# Fitting a minibinder to two patches on a RES domain protein

This site on a RES domain-containing protein from Alphaproteobacteria posed a problem of mixed chemistry. One patch was largely polar, with arginine, asparagine and glutamate near a tyrosine. The other was a helix carrying greasy methionine and leucine side chains among positively charged ones. A 76-residue minibinder had to span both, satisfying polar groups while covering nonpolar ones.

Target sequence: MRYTGLLYRALNPVYARDPMSGEGARRNGGRFNRPGRETLYTALAPDTAIREANQVGDLQPTTLVAYRADIGPLLDGRDSGLLAQYEFKPSMLADKGWRMKALLGEPVPTQELAETMIADGFAGLFVPSFVRGAGPDDVNLVLWQWDGMLELIDDDGRLSKPPQ

Starting binder: SDDFDFAGRILQMEAEDDDLELKISLEPKRDGVFVMRVRIYNKKKGKEVYQEKEIKTEEDYEEALEELRELLRAMQ

In silico complex, binder last:
Amino acid sequence: MRYTGLLYRALNPVYARDPMSGEGARRNGGRFNRPGRETLYTALAPDTAIREANQVGDLQPTTLVAYRADIGPLLDGRDSGLLAQYEFKPSMLADKGWRMKALLGEPVPTQELAETMIADGFAGLFVPSFVRGAGPDDVNLVLWQWDGMLELIDDDGRLSKPPQ
Amino acid sequence: SDDFDFAGRILQMEAEDDDLELKISLEPKRDGVFVMRVRIYNKKKGKEVYQEKEIKTEEDYEEALEELRELLRAMQ
Repeated sequence: MRYTGLLYRALNPVYARDPMSGEGARRNGGRFNRPGRETLYTALAPDTAIREANQVGDLQPTTLVAYRADIGPLLDGRDSGLLAQYEFKPSMLADKGWRMKALLGEPVPTQELAETMIADGFAGLFVPSFVRGAGPDDVNLVLWQWDGMLELIDDDGRLSKPPQ
Repeated sequence: SDDFDFAGRILQMEAEDDDLELKISLEPKRDGVFVMRVRIYNKKKGKEVYQEKEIKTEEDYEEALEELRELLRAMQ
């Protein structure tokens, strides 16, 4: 499937000067990326993105960034039939033990799922937001590939473009 | 020199499993010096462990993480 529309991120100030980079996720790992894999965690709405950012690292201000997207091929992680093809259940996406497993160097099932989907040629995955206070309409789009498929919305030219 | 790259690190993280709750923070202290604060609550024993580590280099950070892993494994 393909998504055409707006995407949002709330960025640490360090990464706000390079909003096309997935370096934060590459360094730290995330629910859907092993350390070493560049990944963008985006939201379909700005309040969803802000809620995501408020859970971790709130000692620094965050910058809200918007993108125009025309991006695919994507998988819909809200589709239980699709997940079943990957031997995965919707409840496994929400496993709150993933950070402890990652820290201990144990296999993280959501990261393994991501590697399988990437190997199948997918650029990203829709998932529900798992953060405290998220409602049923809070949706994230995890991106593993975005070259030529995202455009930064920079209305006043304050953000530098990343080096090519 | 492997100066510690504070930017882009997780500044505060919470993690849990059936036995433990973990809170980690990483904060600047002064020029080039950072502090990793670790708080581990053992749900079964009702005890808390607290540690601080000064971080000046990437090696200090990786060492502190490995010590944390060893501690967590010993407590599980």

At the start, the binder's N-terminal loop lay against target R27 and N28, while its first strand and its helix met the target helix around R99, M100, L103 and L104. Below, target residues are always labelled as such, and all others belong to the binder.

A script chose the mutations and applied each set to the working design, meaning the best one up to that point. All structures and effects on binding came from computation, not experiment.

## The first strand and its neighbors

The first mutant was M13→F + L20→F + L65→N. M13 had rested on target R99, L20 had grazed target M100, and L65, in the helix, had no steady partner on the target. The mutant was predicted to bind worse. Both phenylalanines kept the old contacts, but L72 came off target M100. Extra bulk in the strands or a polar residue in the helix may have disturbed the binder's own packing.

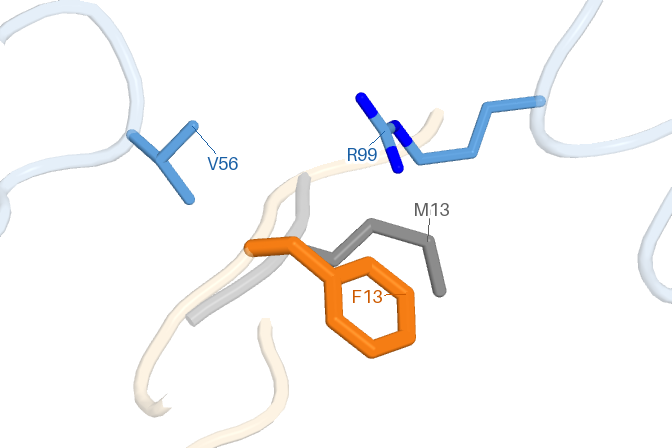
M13→F near target V56 and R99, with the old side chain gray, the new one orange and target residues blue. Each close-up shows one of several predicted models, with close polar atoms joined by dashes; the text counts only contacts that most of the models share.

D2→S + A7→R + D17→N changed two loop positions and one in the first strand. D2 had been free of the target, A7 had touched target V14 and made a backbone hydrogen bond to target R27, and D17 had lain against target M100. This combination was superior by the score and became the working design. The new residues made the same contacts, and D5 loosened from target R27, so the contacts did not explain the gain. Possibly a neutral amide suited the target methionine better than a carboxylate had.

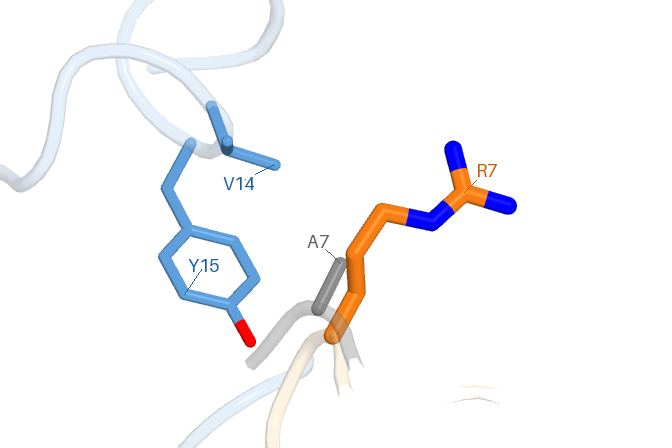
A7→R beside target V14 and Y15.

## The face against the target helix

In E16→D + R69→Y, the strand glutamate had leaned on target K96, and the helix arginine had both covered target L103 and hydrogen-bonded to its backbone. The pair was predicted to destabilize the complex severely, and no reliable binding mode emerged. Aspartate has less reach than glutamate, and tyrosine probably could not copy arginine's flexible approach to the backbone.

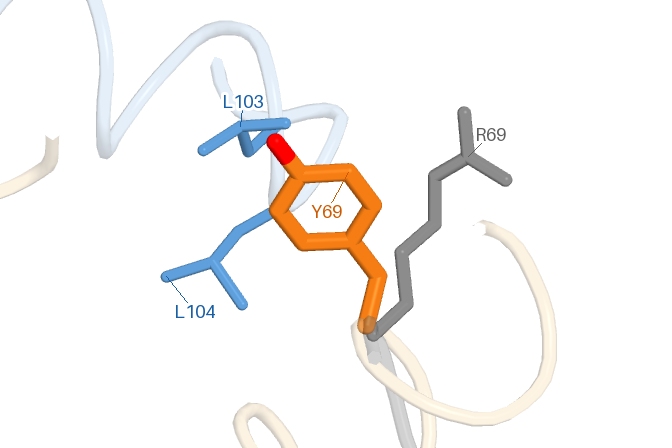
R69→Y, overlaid on the earlier pose, with target L103 and L104.

N17→L + L22→F + L72→M altered three residues around target M100. N17 and L72 had packed against it, L72 also reached target L104, and L22, on the second strand, had brushed target M100 and L103. Predicted binding was far worse. The binder sat differently, with L17 on target K101, F22 on target M100 and M72 on target L104 alone. This suggested that shape mattered here as well as greasiness.

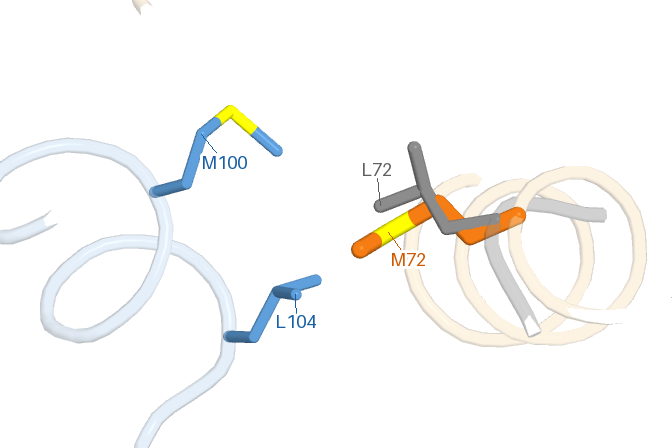
L72→M with target M100 and L104, the old binder overlaid on the new pose.

## The loop and the strands

Next came D5→S + G8→A + I10→T, all in the loop. D5 had lightly touched target R27, the G8 backbone had hydrogen-bonded to target Y15 and N28, and I10 had sat on target N28. By the score, the mutant was far inferior. The binder shifted, S5 and A8 held no steady contacts, T10 moved to target Q60, and R7 lost its backbone bond to target R27. The loop seemed to have slipped off its hydrogen-bonding partners.

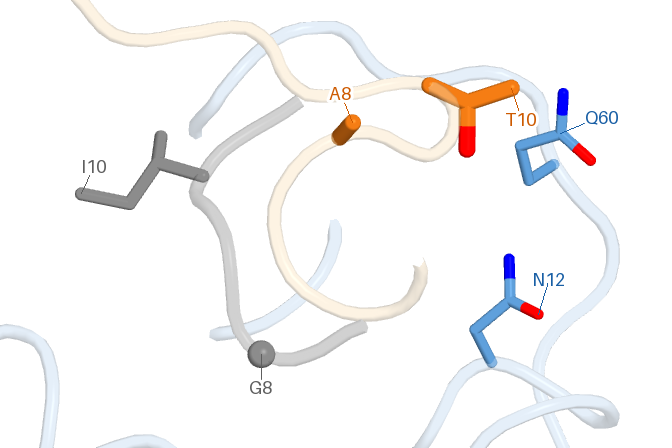
I10→T and G8→A with target N12 and Q60, the old binder overlaid on the new pose.

M13→L + A15→F + L72→R replaced residues that had covered the target helix: M13 on target R99 and L103, A15 on target R99 and M100, and L72 on target M100 and L104. The mutant was predicted to bind much worse and could not be placed with confidence. Phenylalanine may not have fitted in alanine's space, and arginine would have brought a charge onto a nonpolar surface.

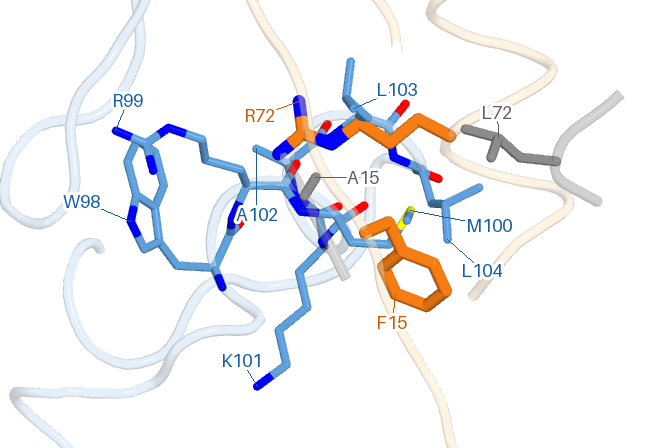
L72→R and A15→F, overlaid on the earlier pose, along target W98 to L104.

D5→W + L22→Y put aromatic rings where contact had been faint, D5 with target R27 and L22 with target M100 and L103. A large destabilization was predicted, with no trustworthy pose to explain it. The tyrosine could have crowded its neighbors, while tryptophan removed a negative charge near the target arginine.

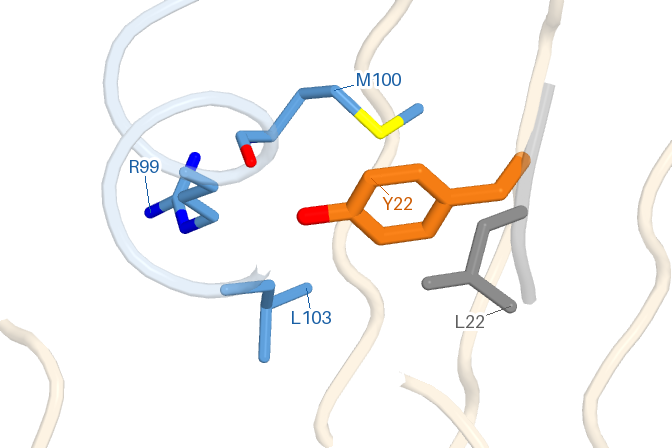
L22→Y near target R99, M100 and L103.

Before I10→T + M13→E + E58→K, I10 had contacted target N28, M13 had spanned target R99 and L103, and E58, in the helix, had formed a salt bridge with target R27. The result was inferior by the score. In a shifted pose, E13 made a salt bridge to target R99 and the E14 backbone bonded to the same residue. However, K58 had no partner, T10 only skimmed target D58 and Q60, and the loop's backbone bonds to target R27 and N28 disappeared. The new ion pair apparently did not repay those losses.

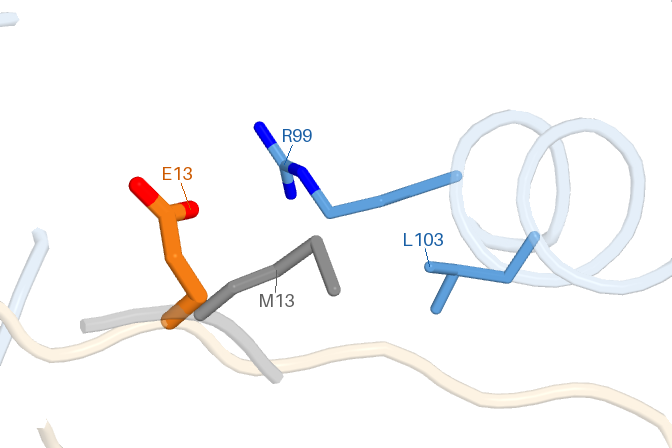
M13→E with target R99 and L103.

## Around the polar patch

R9→A + S25→T removed an arginine that had lain against target R27 despite their like charges, and changed a second-strand serine with no target contact. Predicted binding stayed about the same, and the mutations were not carried forward. The A9 backbone bonded to target Y15, while F6, L11 and Q12 gained contacts with target V14, Y15 and V56, respectively. These gains may have been offset as R7 lost its bond to target R27 and L72 left target L104.

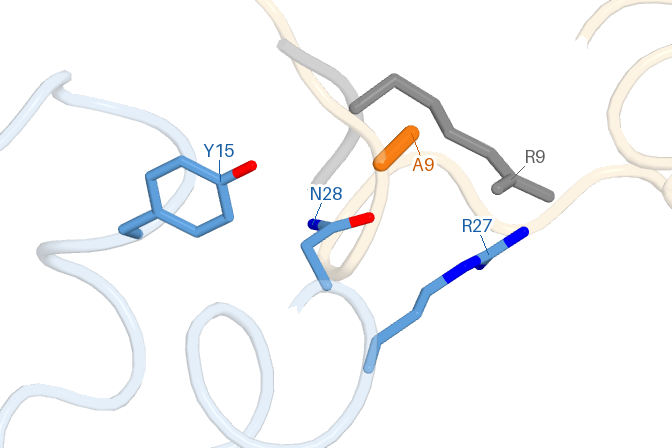
R9→A among target Y15, R27 and N28.

In G8→Y + E62→D, the glycine had offered backbone hydrogen bonds to target Y15 and N28, and the helix glutamate had made no lasting contact. The pair was predicted to stabilize the complex and joined the working design. Y8 kept the backbone bond to target N28 and lay against target E23 and G24, while D62 stayed uninvolved. A bond from R9 to the backbone of target R27 appeared as R7's bond to that residue went, and R69 moved its packing from target L103 to target L104. The ring plausibly covered surface that glycine could not, although it was never tested alone.

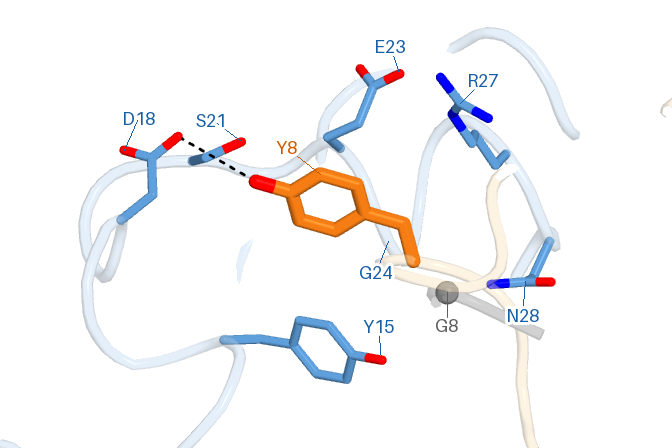
G8→Y near target Y15, E23, G24, R27 and N28.

R9→V + D19→N exchanged the arginine now bonded to the backbone of target R27, along with a loop aspartate that had no target partner. This mutant was predicted to bind worse. V9 scarcely reached target R27 and N28, D5 lost the salt bridge it had been making with target R27, and R69 and L72 slid from target L104 to target L103. Relieving the like-charge contact was perhaps worth less than the polar bonds given up.

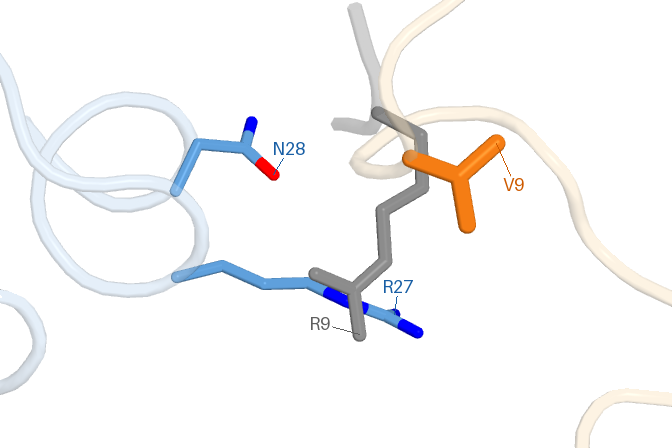
R9→V beside target R27 and N28.

## Across both patches

D5→N + E14→K + L22→P affected the salt bridge from D5 to target R27, the packing of E14 on target V56, and the light touch of L22 on target M100 and L103. It proved far inferior by the score, with no dependable placement. Proline lacks the backbone NH used in strand pairing and may have damaged the sheet, though either charge change could also have contributed.

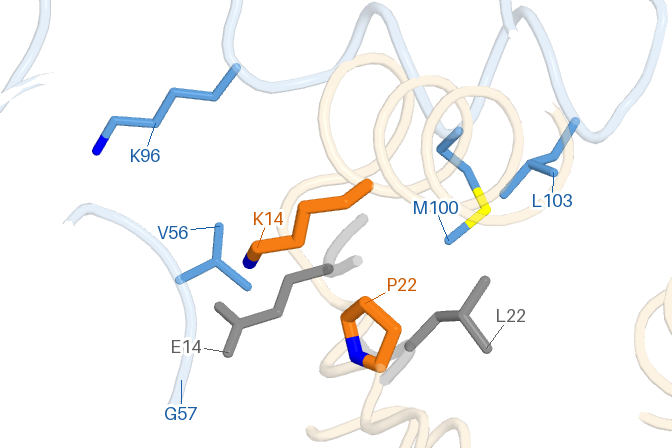
E14→K and L22→P, overlaid on the earlier pose, with target V56, K96, M100 and L103.

Both residues changed in I10→K + Y61→F had met target N28, the loop isoleucine closely and the helix tyrosine only marginally. The mutations were predicted to destabilize the complex. F61 made no steady contact, and K10 lay against target R99, where the two positive charges probably repelled each other.

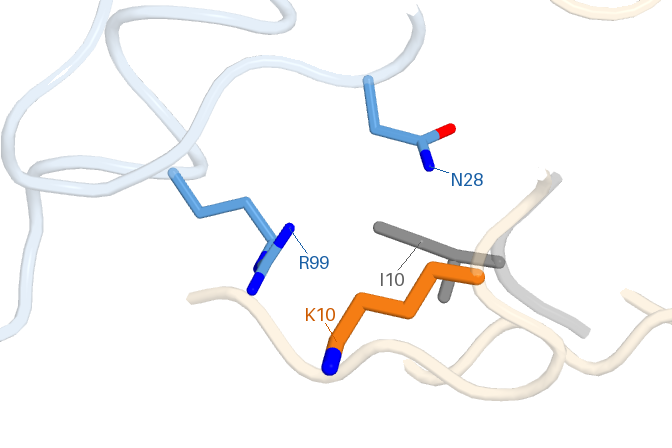
I10→K with target N28 and R99.

Y8→G + R69→K + Q76→R removed the ring from target E23 and G24. It also replaced R69, which had held the backbone of target L103 and touched target L104, and the terminal Q76, which had just reached target L104. Worse binding was predicted. R76 packed against target L104 and gained a salt bridge to target E106, but K69 touched target L103 without the hydrogen bond. The binder shifted, L72 moved from target L104 to target L103, and D5 and R9 lost their bonds to target R27. Losses at both patches seemed to outweigh the new bridge.

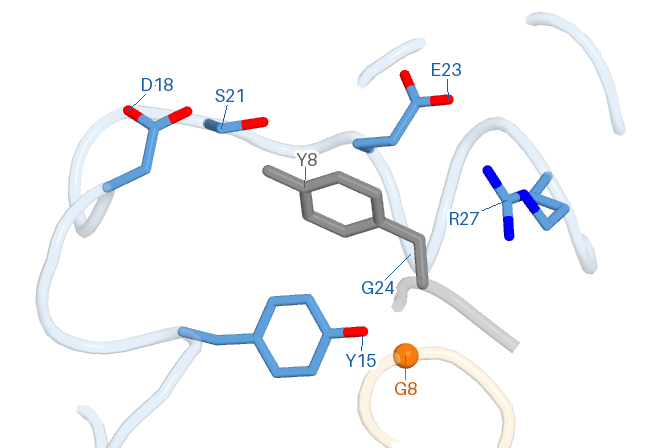
Y8→G near target Y15, E23, G24 and R27.

In R7→L + A15→K + L22→V, R7 had rested on target Y15, A15 had nestled against target R99 and M100, and L22 had bordered target M100 and L103. The score put this mutant far below the working design, and its pose was uncertain. A long, positive lysine beside target R99 was a likely cause, but the other mutations could not be excluded.

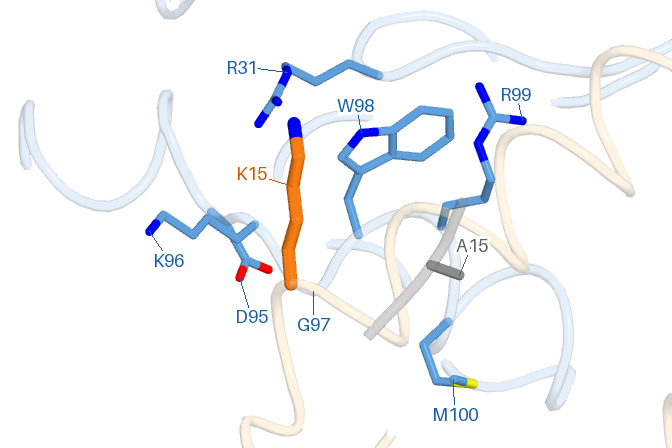
A15→K, overlaid on the earlier pose, near target K96, R99 and M100.

R7→P + Y8→G + L72→V replaced the side chains lying on target Y15, on target E23 and G24, and on target M100 and L104, respectively. It was predicted to bind worse. Neither P7 nor G8 held the target, and the bonds from D5 and R9 to target R27 were lost. V72 kept only target L104, while the shifted binder brought L22 onto target M100 and both L68 and R69 onto target L103. That repacking apparently could not make up for the loosened loop.

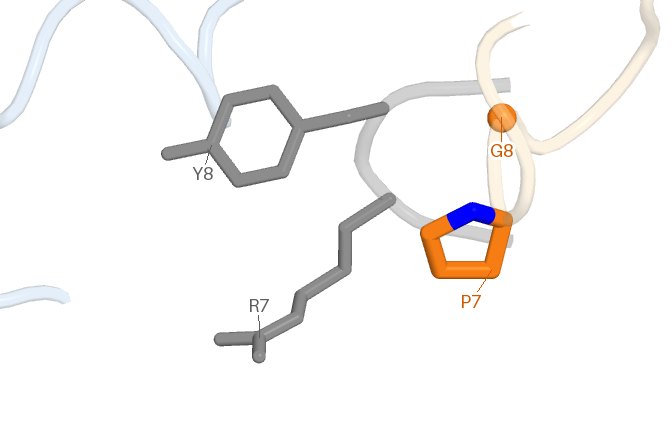
Y8→G and R7→P, the old binder overlaid on the new pose.

S2→D + R7→A + Y8→G restored three starting residues. S2 had no target partner, R7 had touched target Y15, and Y8 had covered target E23 and G24 while bonding to target N28. The reversion was inferior by the score. The binder moved, leaving only glancing contacts at A7 and G8. D5 and R9 lost their bonds to target R27, and I10 left target N28. Every mutant containing Y8→G had shed those same two bonds, which suggested that the ring helped position the loop.

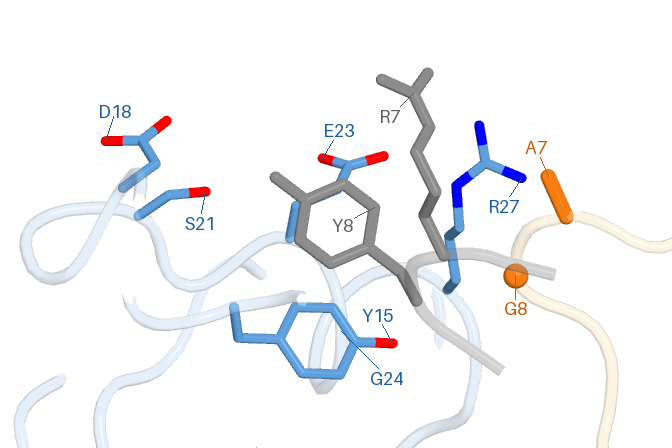
Y8→G and R7→A near target Y15, E23, G24 and R27.

For L20→Y + E58→I + L72→E, the earlier contacts were slight at L20 (target M100) and E58 (target R27), and closer at L72 (target M100 and L104). The set was predicted to destabilize the complex greatly, and no convincing arrangement was found. Glutamate would probably have paid a high price for shedding water against methionine and leucine.

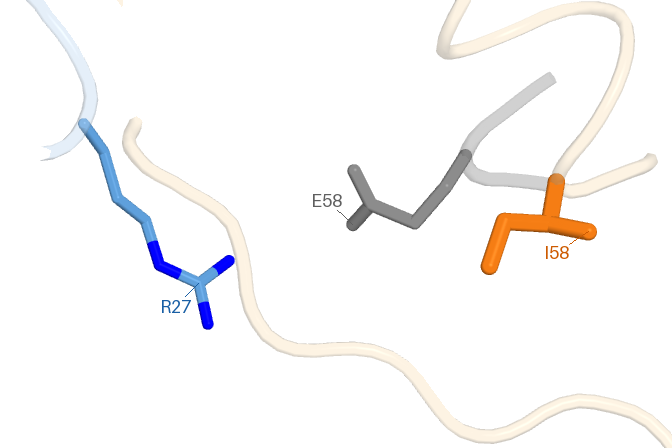
E58→I, overlaid on the earlier pose, beside target R27.

I10→V + E16→R + N17→G shortened the side chain on target N28, reversed a charge at the edge of target K96, G97 and M100, and removed the side chain at position 17 from target M100. Predicted binding was much worse, and the pose could not be settled. Arginine may have been repelled by target K96, and glycine may have loosened the strand.

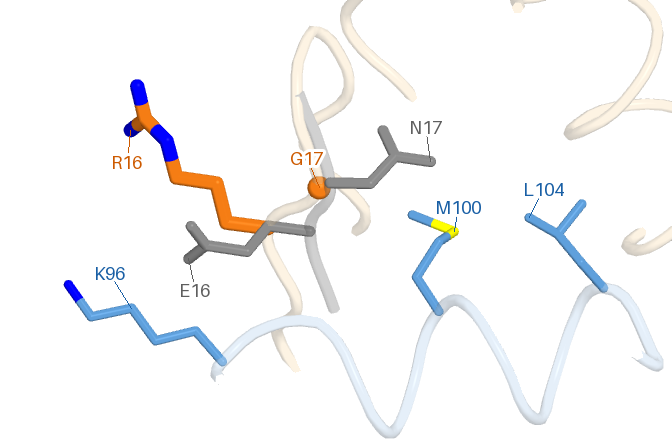
E16→R and N17→G, overlaid on the earlier pose, with target K96, M100 and L104.

## The whole interface

The best design overall carried D2→S + A7→R + G8→Y + D17→N + E62→D. It was predicted to bind far better than the starting binder, and its interface was modelled with confidence.

Final sequence: SSDFDFRYRILQMEAENDDLELKISLEPKRDGVFVMRVRIYNKKKGKEVYQEKEIKTEEDYDEALEELRELLRAMQ

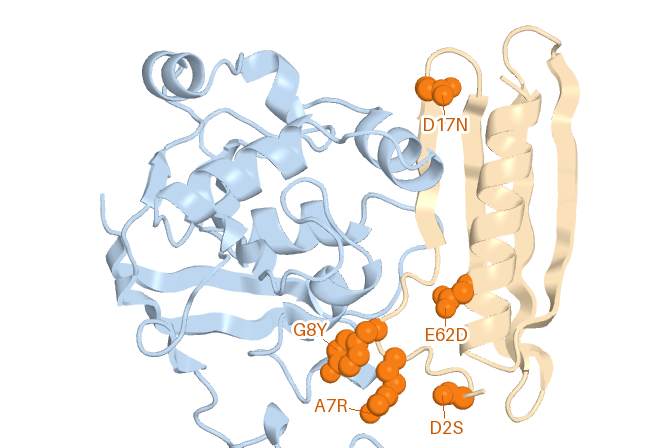
The final complex, with the target pale blue, the binder pale orange and the side chains that differ from the start as orange spheres.

Because mutations always came in groups, preferences at single positions remained inferences. At the polar patch, the predictions favored a loop with tyrosine at position 8, its ring on target E23 and G24 and its backbone bonded to target N28. Around it, F6 and R7 lay on target Y15, I10 supplied a nonpolar contact with target N28, and the acidic D5 paired with target R27. R9 bonded to the backbone of target R27, although alanine had been tolerated there before Y8 was present.

At the target helix, the predictions favored a close, mostly nonpolar fit: methionine at 13 on target R99, a small alanine at 15 against target R99 and M100, a neutral asparagine at 17 on target M100, and leucine at 72 across target M100 and L104. Arginines at 69 and 73 hydrogen-bonded to the backbone of target L103 and L104, and E14 rested on target V56 nearby.

The predictions disfavored combinations that put bulk at 15 or charge at 72, replaced L22 or I10, or added positive charge beside target K96 or R99. They favored keeping both patches engaged over gaining a salt bridge at one while the other came loose.